Nanobody variants against a bacterial thioesterase superfamily protein

The target was a thioesterase superfamily protein from Pseudomonadota: MPLPFVDHVGARITECAEGRSLLTLQVQSMHFNSQGAVHGAALFTLADTGMGAALFSILEPQERCSTIEVKINYFKPVLEGLVECRSQVVHRGRTVANIDSVLTVDGTVVGKANGSFAIFMPKTHGSA

The starting design was a nanobody: QVQLQESGGGLVQAGGSLRLSCAASGSDTILLIAGWYRQAPGKEREFVAGIRHSGATEYADSVKGRFTISRDNDTVYLQMNSLKPEDTAVYYCAAGIFGLLGDEEEYAYWGQGTQVTVSS

Here is the predicted structure of the unmutated complex.
């Protein structure tokens, strides 16, 4: 199963086109850290996956991408509700792309991220 | 739970046409890739055609110019024209989150298959 961790966390793609994506995460008790707030790793998963989806929407058919780095800043604890993560490709070079994400709950910014992604063309099997 | 249901298979004479449909249900996330694979008796399952949410398509060389993949919302179609006996196989609909259209490992969800038989 592709992306079993993303599915387990509960991240959902609700928009994806033209170098942009919107992902959502419905907060549930499994997401909480020991302090009663959503674990940073769940929010990181939302941002990393959202950036990947945004970049995928503008890749050529034979291209793949993978995360080089994602830096995330958590501004406010998330205690409940629906987390929205909007990702936007900022720059697409030939082999590296840069992508922003903003995380909100009810319109309030709770975090921001920026990431760099590799773009490459893996060899396909059976294509002779 | 995501479920894929194929329809439109059957028996047809060589040179004829069939249109396969694949209805997706139960998904709470956008599935950015979808496609068709086929498996003839005694052979490995092979890629036939794929389509991205954006509408971009890819075809196996053996079907280019004869088969057309298309989609609307939650349904994917495979129009098969100029059918040959070599096209006889079970045809499987597949879908996934994202990845290369021709890479079988990218598809998380698979239908049960529909038989296509092309008589000479």
């Amino acid at each position: 199963m592709p992306l079993p961790f993303v599915d387990h966390v509960g991240a959902r793609i609700t928009e994806c086109a033209e170098g942009r994506s919107l992902l959502t995460l419905q907060v549930q008790s499994m997401h909480f850290n020991s302090q009663g707030a959503v674990h940073g790793a769940a929010l990181f998963t939302l941002a990393d996956t959202g950036m990947g989806a945004a970049l995928f929407s503008i890749l050529e058919p034979q291209e793949r991408c993978s995360t080089i780095e994602v830096k995330i800043n958590y501004f406010k604890p998330v205690l409940e509700g629906l987390v929205e993560c909007r990702s936007q490709v900022v720059h697409r070079g030939r082999t590296v792309a840069n992508i922003d994400s903003v995380l909100t709950v009810d319109g309030t910014v709770v975090g921001k991220a920026n990431g760099s992604f590799a773009i490459f063309m893996p060899k396909t099997h059976g294509s002779a | 739970q995501v479920q894929l249901q194929e329809s439109g298979g059957g028996l047809v004479q060589a040179g004829g046409s069939l249109r396969l449909s694949c209805a997706a249900s139960g998904s709470d996330t956008i599935l950015l890739i979808a496609g068709w694979y086929r498996q003839a008796p005694g052979k490995e399952r092979e890629f036939v055609a794929g389509i991205r949410h954006s509408g971009a398509t890819e075809y196996a060389d053996s079907v280019k110019g004869r088969f057309t993949i298309s989609r609307d919302n939650d349904t994917v179609y495979l129009q098969m024209n100029s059918l040959k006996p070599e096209d006889t196989a079970v045809y499987y609909c597949a879908a996934g989150i994202f990845g290369l259209l021709g890479d079988e490992e990218e598809y998380a969800y698979w239908g049960q298959g529909t038989q296509v038989t092309v008589s000479s």

All structures and binding effects here were predicted from modelled interfaces, and none was measured. Residues are numbered sequentially along each chain, without an antibody numbering scheme.

The binder's CDR1 lay along a target strand. Asp28 formed a salt bridge with target Arg12, Thr29 and Ile30 hydrogen-bonded to the backbone of target Ile13, and Leu32 reached target Cys16. Binder Leu32, Ile33, Arg52 and Phe98 gathered around Phe56 on a target helix. CDR3 also met the target's N-terminus and Arg64. Each variant was built on, and compared with, the best design so far, called the reference.

Binding after Leu100→Asn was predicted to be weaker. This CDR3 leucine had rested against target Gln62, Arg64 and Pro122, and the smaller, polar asparagine kept only Arg64. The binder shifted, gaining some contacts elsewhere but losing those with target Leu3 and the salt bridge from its Glu106 to Arg64. Leucine's nonpolar surface probably helped seat the loop, and it was retained.

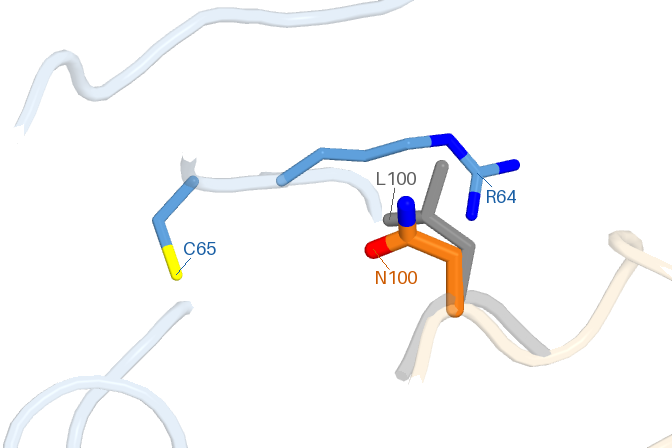
Leu100→Asn near target Arg64 and Cys65, with the old binder laid onto the new pose, the old side chain gray, the new one orange and target residues blue. Only one of the repeated predictions is pictured each time, with dashes for its possible hydrogen bonds; the text goes by what most predictions agree on, which may be fewer bonds.

With Arg52→Leu + Glu105→Arg, affinity was expected to rise. In CDR2, arginine had touched target Phe56 and hydrogen-bonded to the backbone of Leu59 and Glu60. Leucine gave up those bonds but lay against both Phe56 and Pro61, rings that plausibly suit a nonpolar neighbor. Position 105 in CDR3 only grazed target Pro2, before and after. Neither replacement was tested alone, and the pair became the reference.

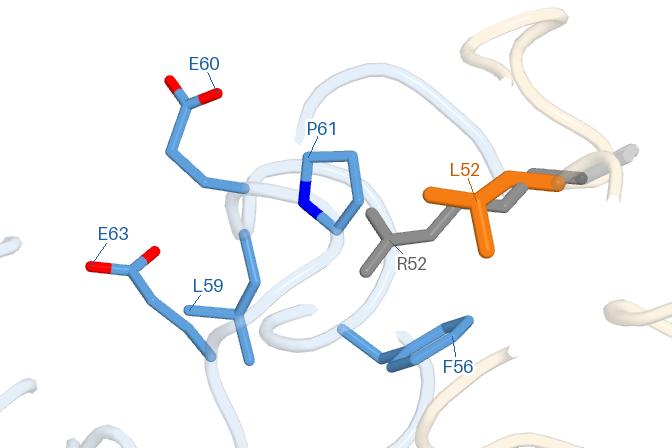
Arg52→Leu beside target Phe56, Leu59, Glu60 and Pro61.

Ile30→Leu + Gly99→Leu was predicted to be highly detrimental to binding and was dropped. Ile30 had paired backbones with target Ile13 and covered Ile13 through Glu15, while Gly99 in CDR3 just brushed target Phe56. The variant could not be placed reliably. Isoleucine's branching may favor strand pairing, or position 99 may lack room for a side chain.

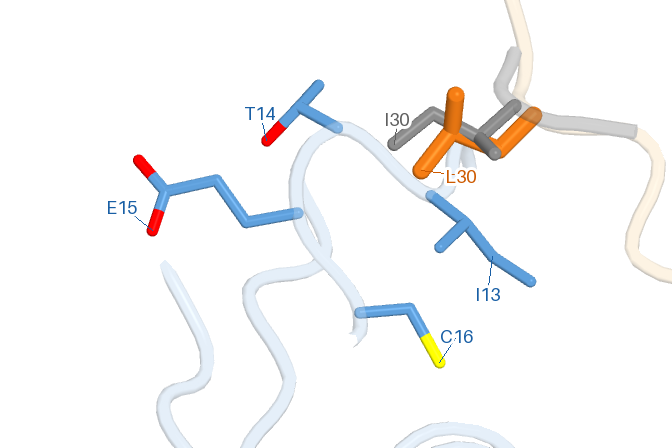
Ile30→Leu along target Ile13 to Cys16.

What Ala56→Lys produced was tighter predicted binding. This CDR2 alanine had touched only target Pro61. Lysine kept that contact, extended along target Glu60 and formed a salt bridge with it. A long, positive side chain thus appeared to suit this acidic spot on the loop, and the variant became the reference.

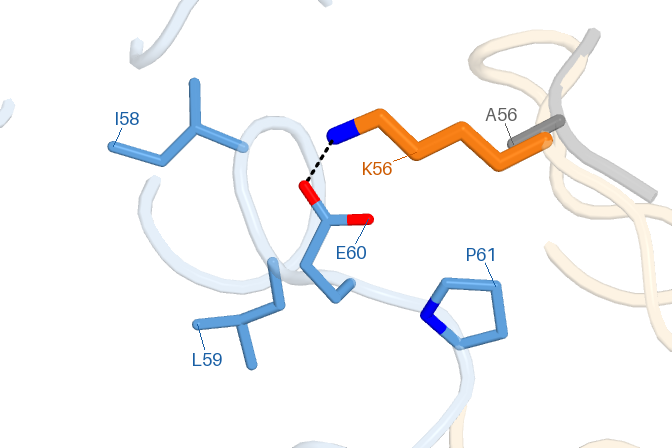
Ala56→Lys beside target Glu60 and Pro61.

Binding after Thr29→Val + Tyr107→Leu was computed to be much weaker. Valine still touched target Arg12 but, lacking threonine's hydroxyl, lost the hydrogen bond to the Ile13 backbone. In CDR3, leucine lost the tyrosine's faint contact with target Pro2. Either change could have contributed, and new contacts elsewhere with target Pro2 and Arg64 did not compensate. The reference stayed.

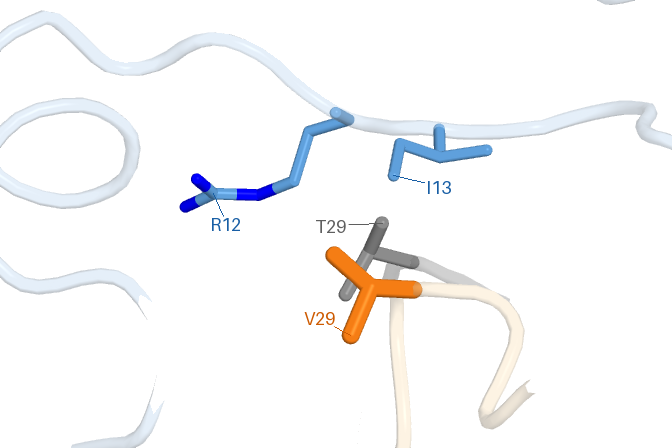
Thr29→Val beside target Arg12 and Ile13.

Should the binder carry Leu32→Arg + Leu100→Pro, its affinity was expected to fall sharply. Leu32 had sat against target Cys16 and Phe56, and Leu100 now against Gln62 and Pro122. No dependable binding mode emerged, and the pair was set aside. Arginine would bring charge into a nonpolar patch, while proline would shorten the side chain and constrain CDR3.

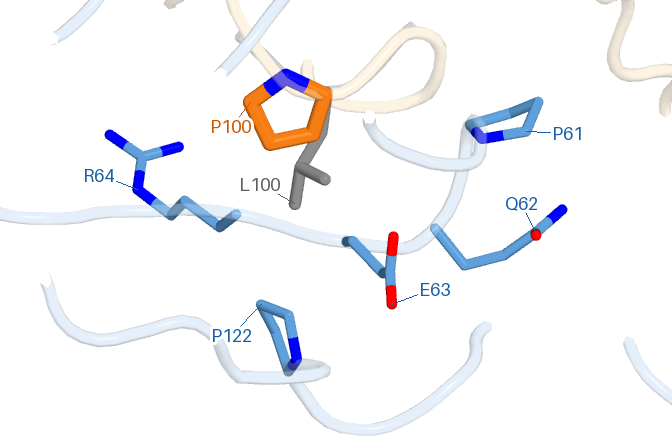
Leu100→Pro near target Gln62, Arg64 and Pro122, with the variant laid onto the earlier pose.

Lys56→Tyr + Thr57→Trp + Ile97→Leu + Leu100→Asp was predicted to be very unfavorable and was discarded. Tyrosine kept target Pro61 but lost the Glu60 salt bridge, and tryptophan lost threonine's marginal contact with Pro61. As the binder shifted, position 97 moved from target Leu3 to Val6 and Ile13. Asp100 left target Gln62 and Pro122 for His125 and a salt bridge with Arg64, while binder Glu106 lost its own bridge to Arg64. The new charge pair therefore seemed only to displace an existing one.

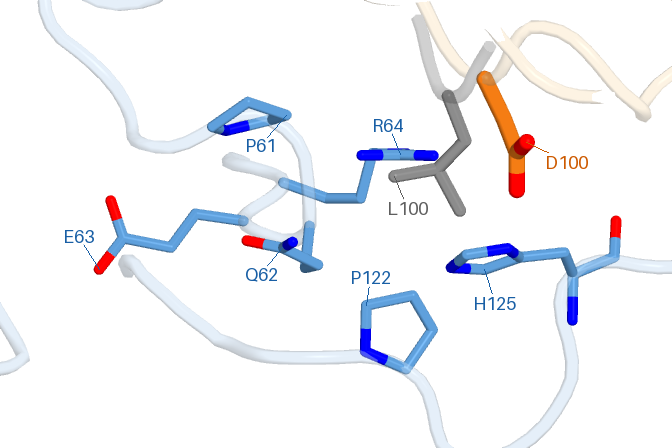
Leu100→Asp near target Arg64, Pro122 and His125.

What Asp28→Tyr + Leu32→Thr + Leu52→Gly + Tyr109→Leu produced was far weaker predicted binding, with no credible placement on the target. The replacements removed the charge that paired with target Arg12 and shrank both leucines beside target Phe56, either of which could be costly. Tyr109 in CDR3 had only skimmed target Met1. None was kept.

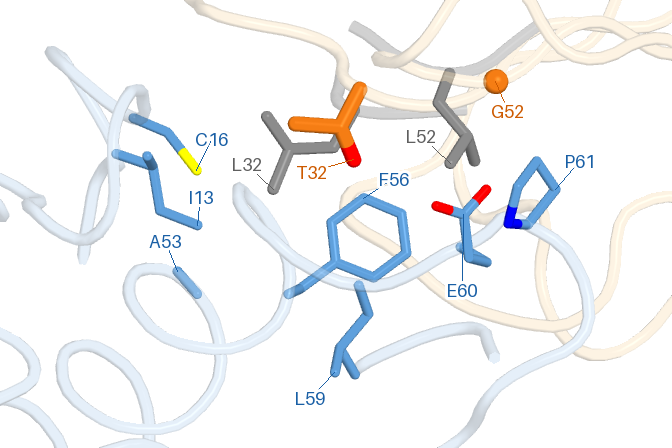
Leu32→Thr and Leu52→Gly near target Cys16, Phe56 and Pro61.

Binding after Glu106→Asp was predicted to be about the same. The shorter acid still formed the salt bridge with target Arg64, which binder Leu100 now also touched. Either side-chain length apparently served at this CDR3 position, and the reference was unchanged.

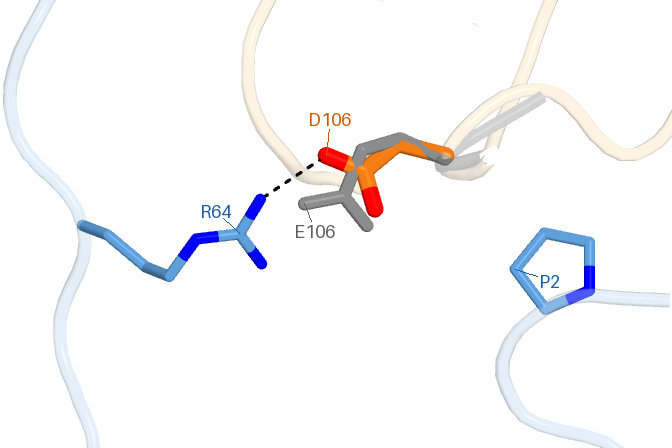
Glu106→Asp with target Pro2 and Arg64.

With Asp28→Lys + Leu32→Lys + Phe98→Ser + Leu100→Trp, affinity was expected to drop steeply. No trustworthy complex was obtained, so the possible causes could not be separated. Lysines would face the positive target Arg12 and the nonpolar Cys16 and Phe56. Serine removed the ring that had spanned target Leu3, Ala53 and Phe56, and tryptophan might crowd target Gln62 and Pro122. The variant was dropped.

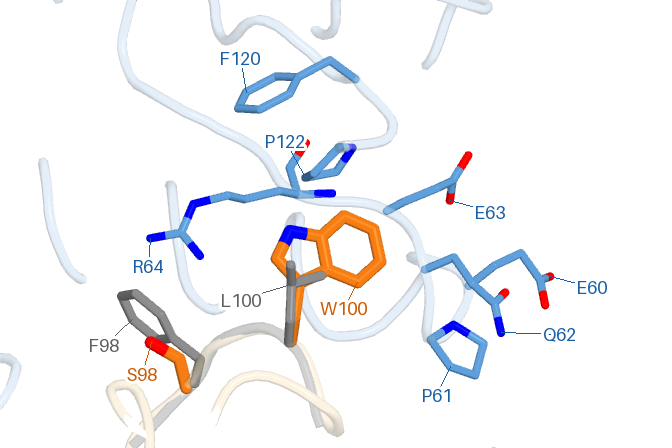
Leu100→Trp and Phe98→Ser near target Gln62, Arg64 and Pro122, with the variant laid onto the earlier pose.

Tyr107→Arg was, relative to the reference, predicted to be detrimental. Tyrosine had only brushed target Pro2, and arginine made no lasting contact. The binder even gained interactions elsewhere, including a hydrogen bond from its His53 to the target Cys16 backbone, so the contacts did not explain the result. Tyrosine, which may help shape CDR3, was retained.

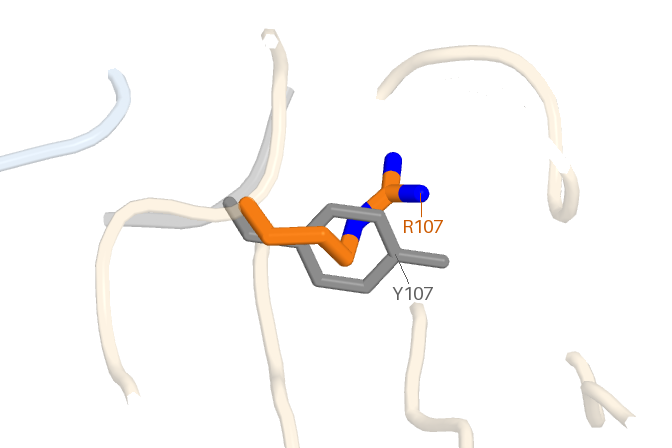
Tyr107→Arg, with no target residue close enough to be drawn.

What Thr29→Asp + Gly99→Phe + Arg105→Lys + Tyr109→Leu produced was much poorer predicted binding, without a reliable docked structure. Positions 105 and 109 had been peripheral, near target Pro2 and Met1. Likelier causes were the loss of threonine's bond to target Ile13 or the added bulk at position 99, near target Phe56. The reference stood.

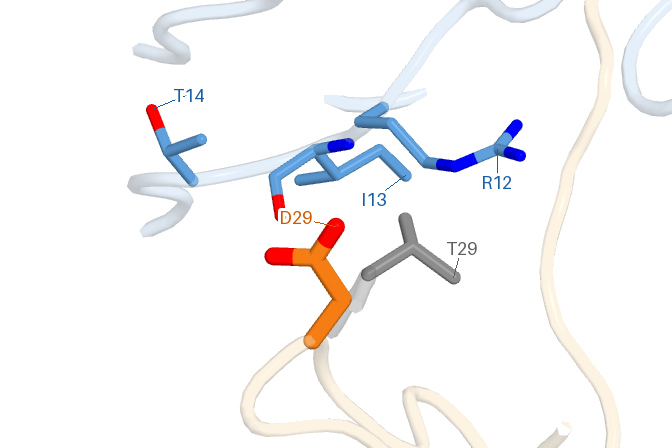
Thr29→Asp beside target Arg12, Ile13 and Thr14, with the variant laid onto the earlier pose.

Binding after Thr29→Val + Gly99→Tyr was also computed to be far weaker, and the pair was rejected. Valine again removed the hydroxyl near target Ile13, but this time the binder could not be positioned with confidence. Since the earlier Val29 variant had still docked, suspicion fell additionally on the large residue replacing Gly99.

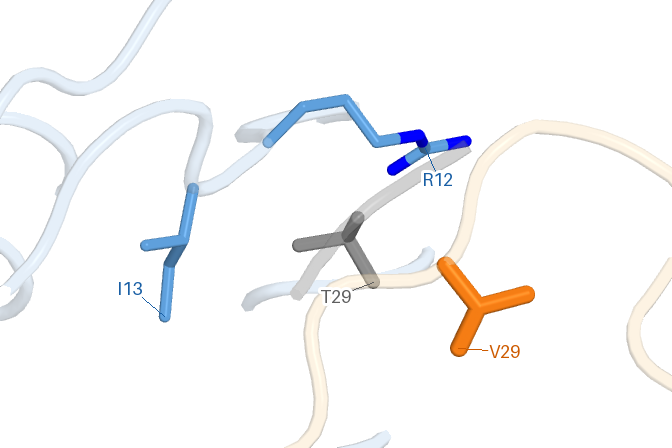
Thr29→Val beside target Arg12 and Ile13, with the variant laid onto the earlier pose.

Should the binder carry Thr29→Gly + Leu32→Phe + Ser54→Arg + Phe98→Leu, a large fall in affinity was expected. Its placement was uncertain, and it was not kept. Glycine removed the side chain that had met target Arg12 and Ile13, and Ser54 in CDR2 had scarcely reached target Ser57. Positions 32 and 98 stayed hydrophobic, so shape might also matter around target Phe56, though neither replacement was isolated.

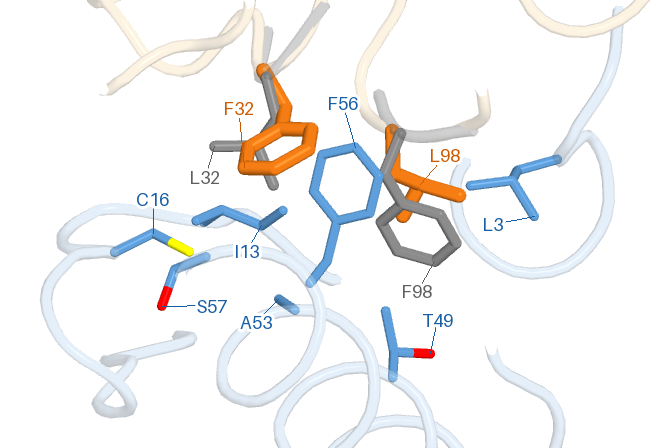
Phe98→Leu and Leu32→Phe near target Leu3, Cys16, Ala53 and Phe56, with the variant laid onto the earlier pose.

Leu100→Asn, repeated on the current reference, was predicted to be strongly detrimental. Where leucine had leaned on target Gln62 and Pro122, asparagine only skirted Arg64 and Pro122, and binder Phe98 lost target Ala53. This again suggested that leucine helped hold neighboring CDR3 residues in place, and it stayed.

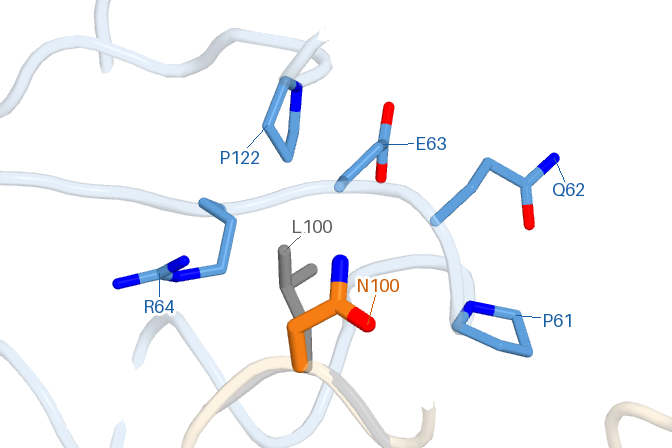
Leu100→Asn near target Gln62, Arg64 and Pro122.

What Ile33→Met + Gly102→Asp + Asp103→Glu + Glu106→Asp produced was tighter predicted binding. In CDR3, positions 102 and 103 had made little or no contact, but both now formed salt bridges with target Lys123, and Asp102 added a backbone hydrogen bond to it. Asp106 kept the bridge to target Arg64, while Met33 in CDR1 lost isoleucine's contact with target Phe56. Elsewhere, binder Lys56 and Glu58 gained hydrogen bonds to the target Ile58 backbone and Gln62, respectively, and Phe98 reached target Thr49. Engaging Lys123 was a plausible source of the gain, although only Glu106→Asp had been tested alone. This variant became the reference.

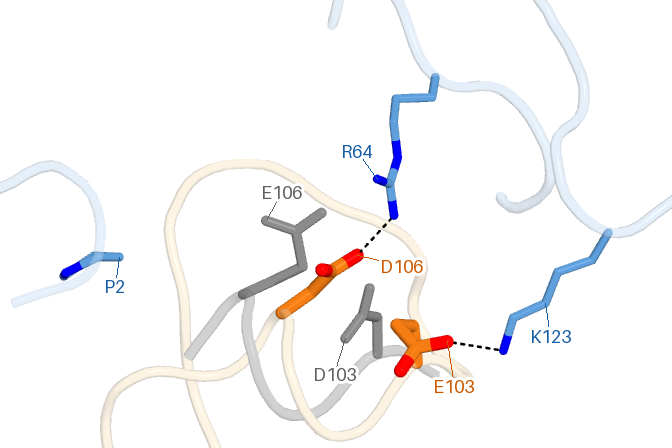
Glu106→Asp and Asp103→Glu with target Pro2, Arg64 and Lys123.

Binding after Thr29→Pro + Leu52→Phe was predicted to be far weaker, with no convincing arrangement of the complex. Proline has neither a hydroxyl nor a backbone NH to offer target Ile13, and phenylalanine might fit poorly where leucine had met target Phe56 and Pro61. The reference was kept.

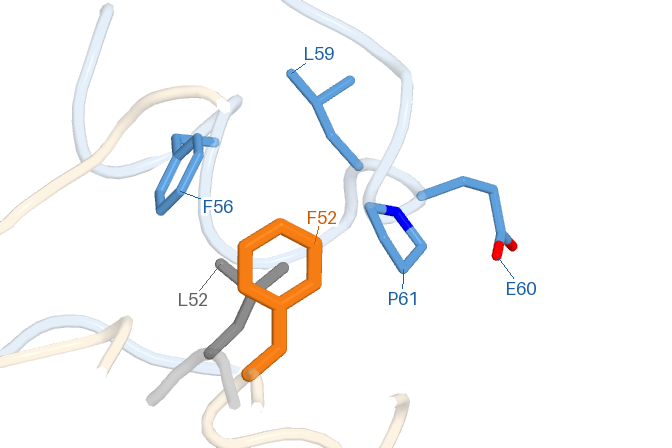
Leu52→Phe beside target Phe56, Leu59, Glu60 and Pro61.

The best design overall carried Ile33→Met + Arg52→Leu + Ala56→Lys + Gly102→Asp + Asp103→Glu + Glu105→Arg + Glu106→Asp. It had a confidently modelled interface and was predicted to bind far better than the start.

Its sequence was: QVQLQESGGGLVQAGGSLRLSCAASGSDTILLMAGWYRQAPGKEREFVAGILHSGKTEYADSVKGRFTISRDNDTVYLQMNSLKPEDTAVYYCAAGIFGLLDEERDYAYWGQGTQVTVSS

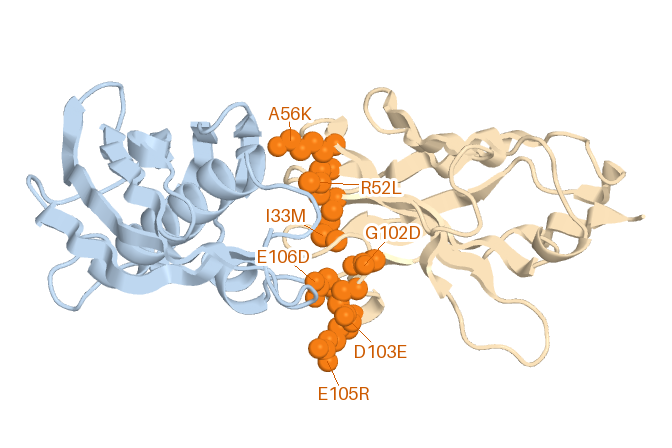
The whole final complex, with the target pale blue, the binder pale orange and side chains that differ from the start as orange spheres.

The predictions favored a binder with a hydrophobic center and complementary charges around it. Leu32, Leu52 and Phe98 surrounded target Phe56, and Leu100 lay against target Gln62, Arg64 and Pro122. Along the target strand, Asp28 supplied an acid for Arg12, while Thr29 and Ile30 hydrogen-bonded to the Ile13 backbone. Lysine at binder position 56 suited target Glu60, acids at 102 and 103 met target Lys123, and either acid at 106 served target Arg64.

Single replacements argued against asparagine at position 100 and arginine at 107. With less certainty, because the evidence came from combinations, the predictions favored keeping Gly99 small, preserving Thr29 and Ile30, and avoiding charge or changes of size among the hydrophobic residues around target Phe56.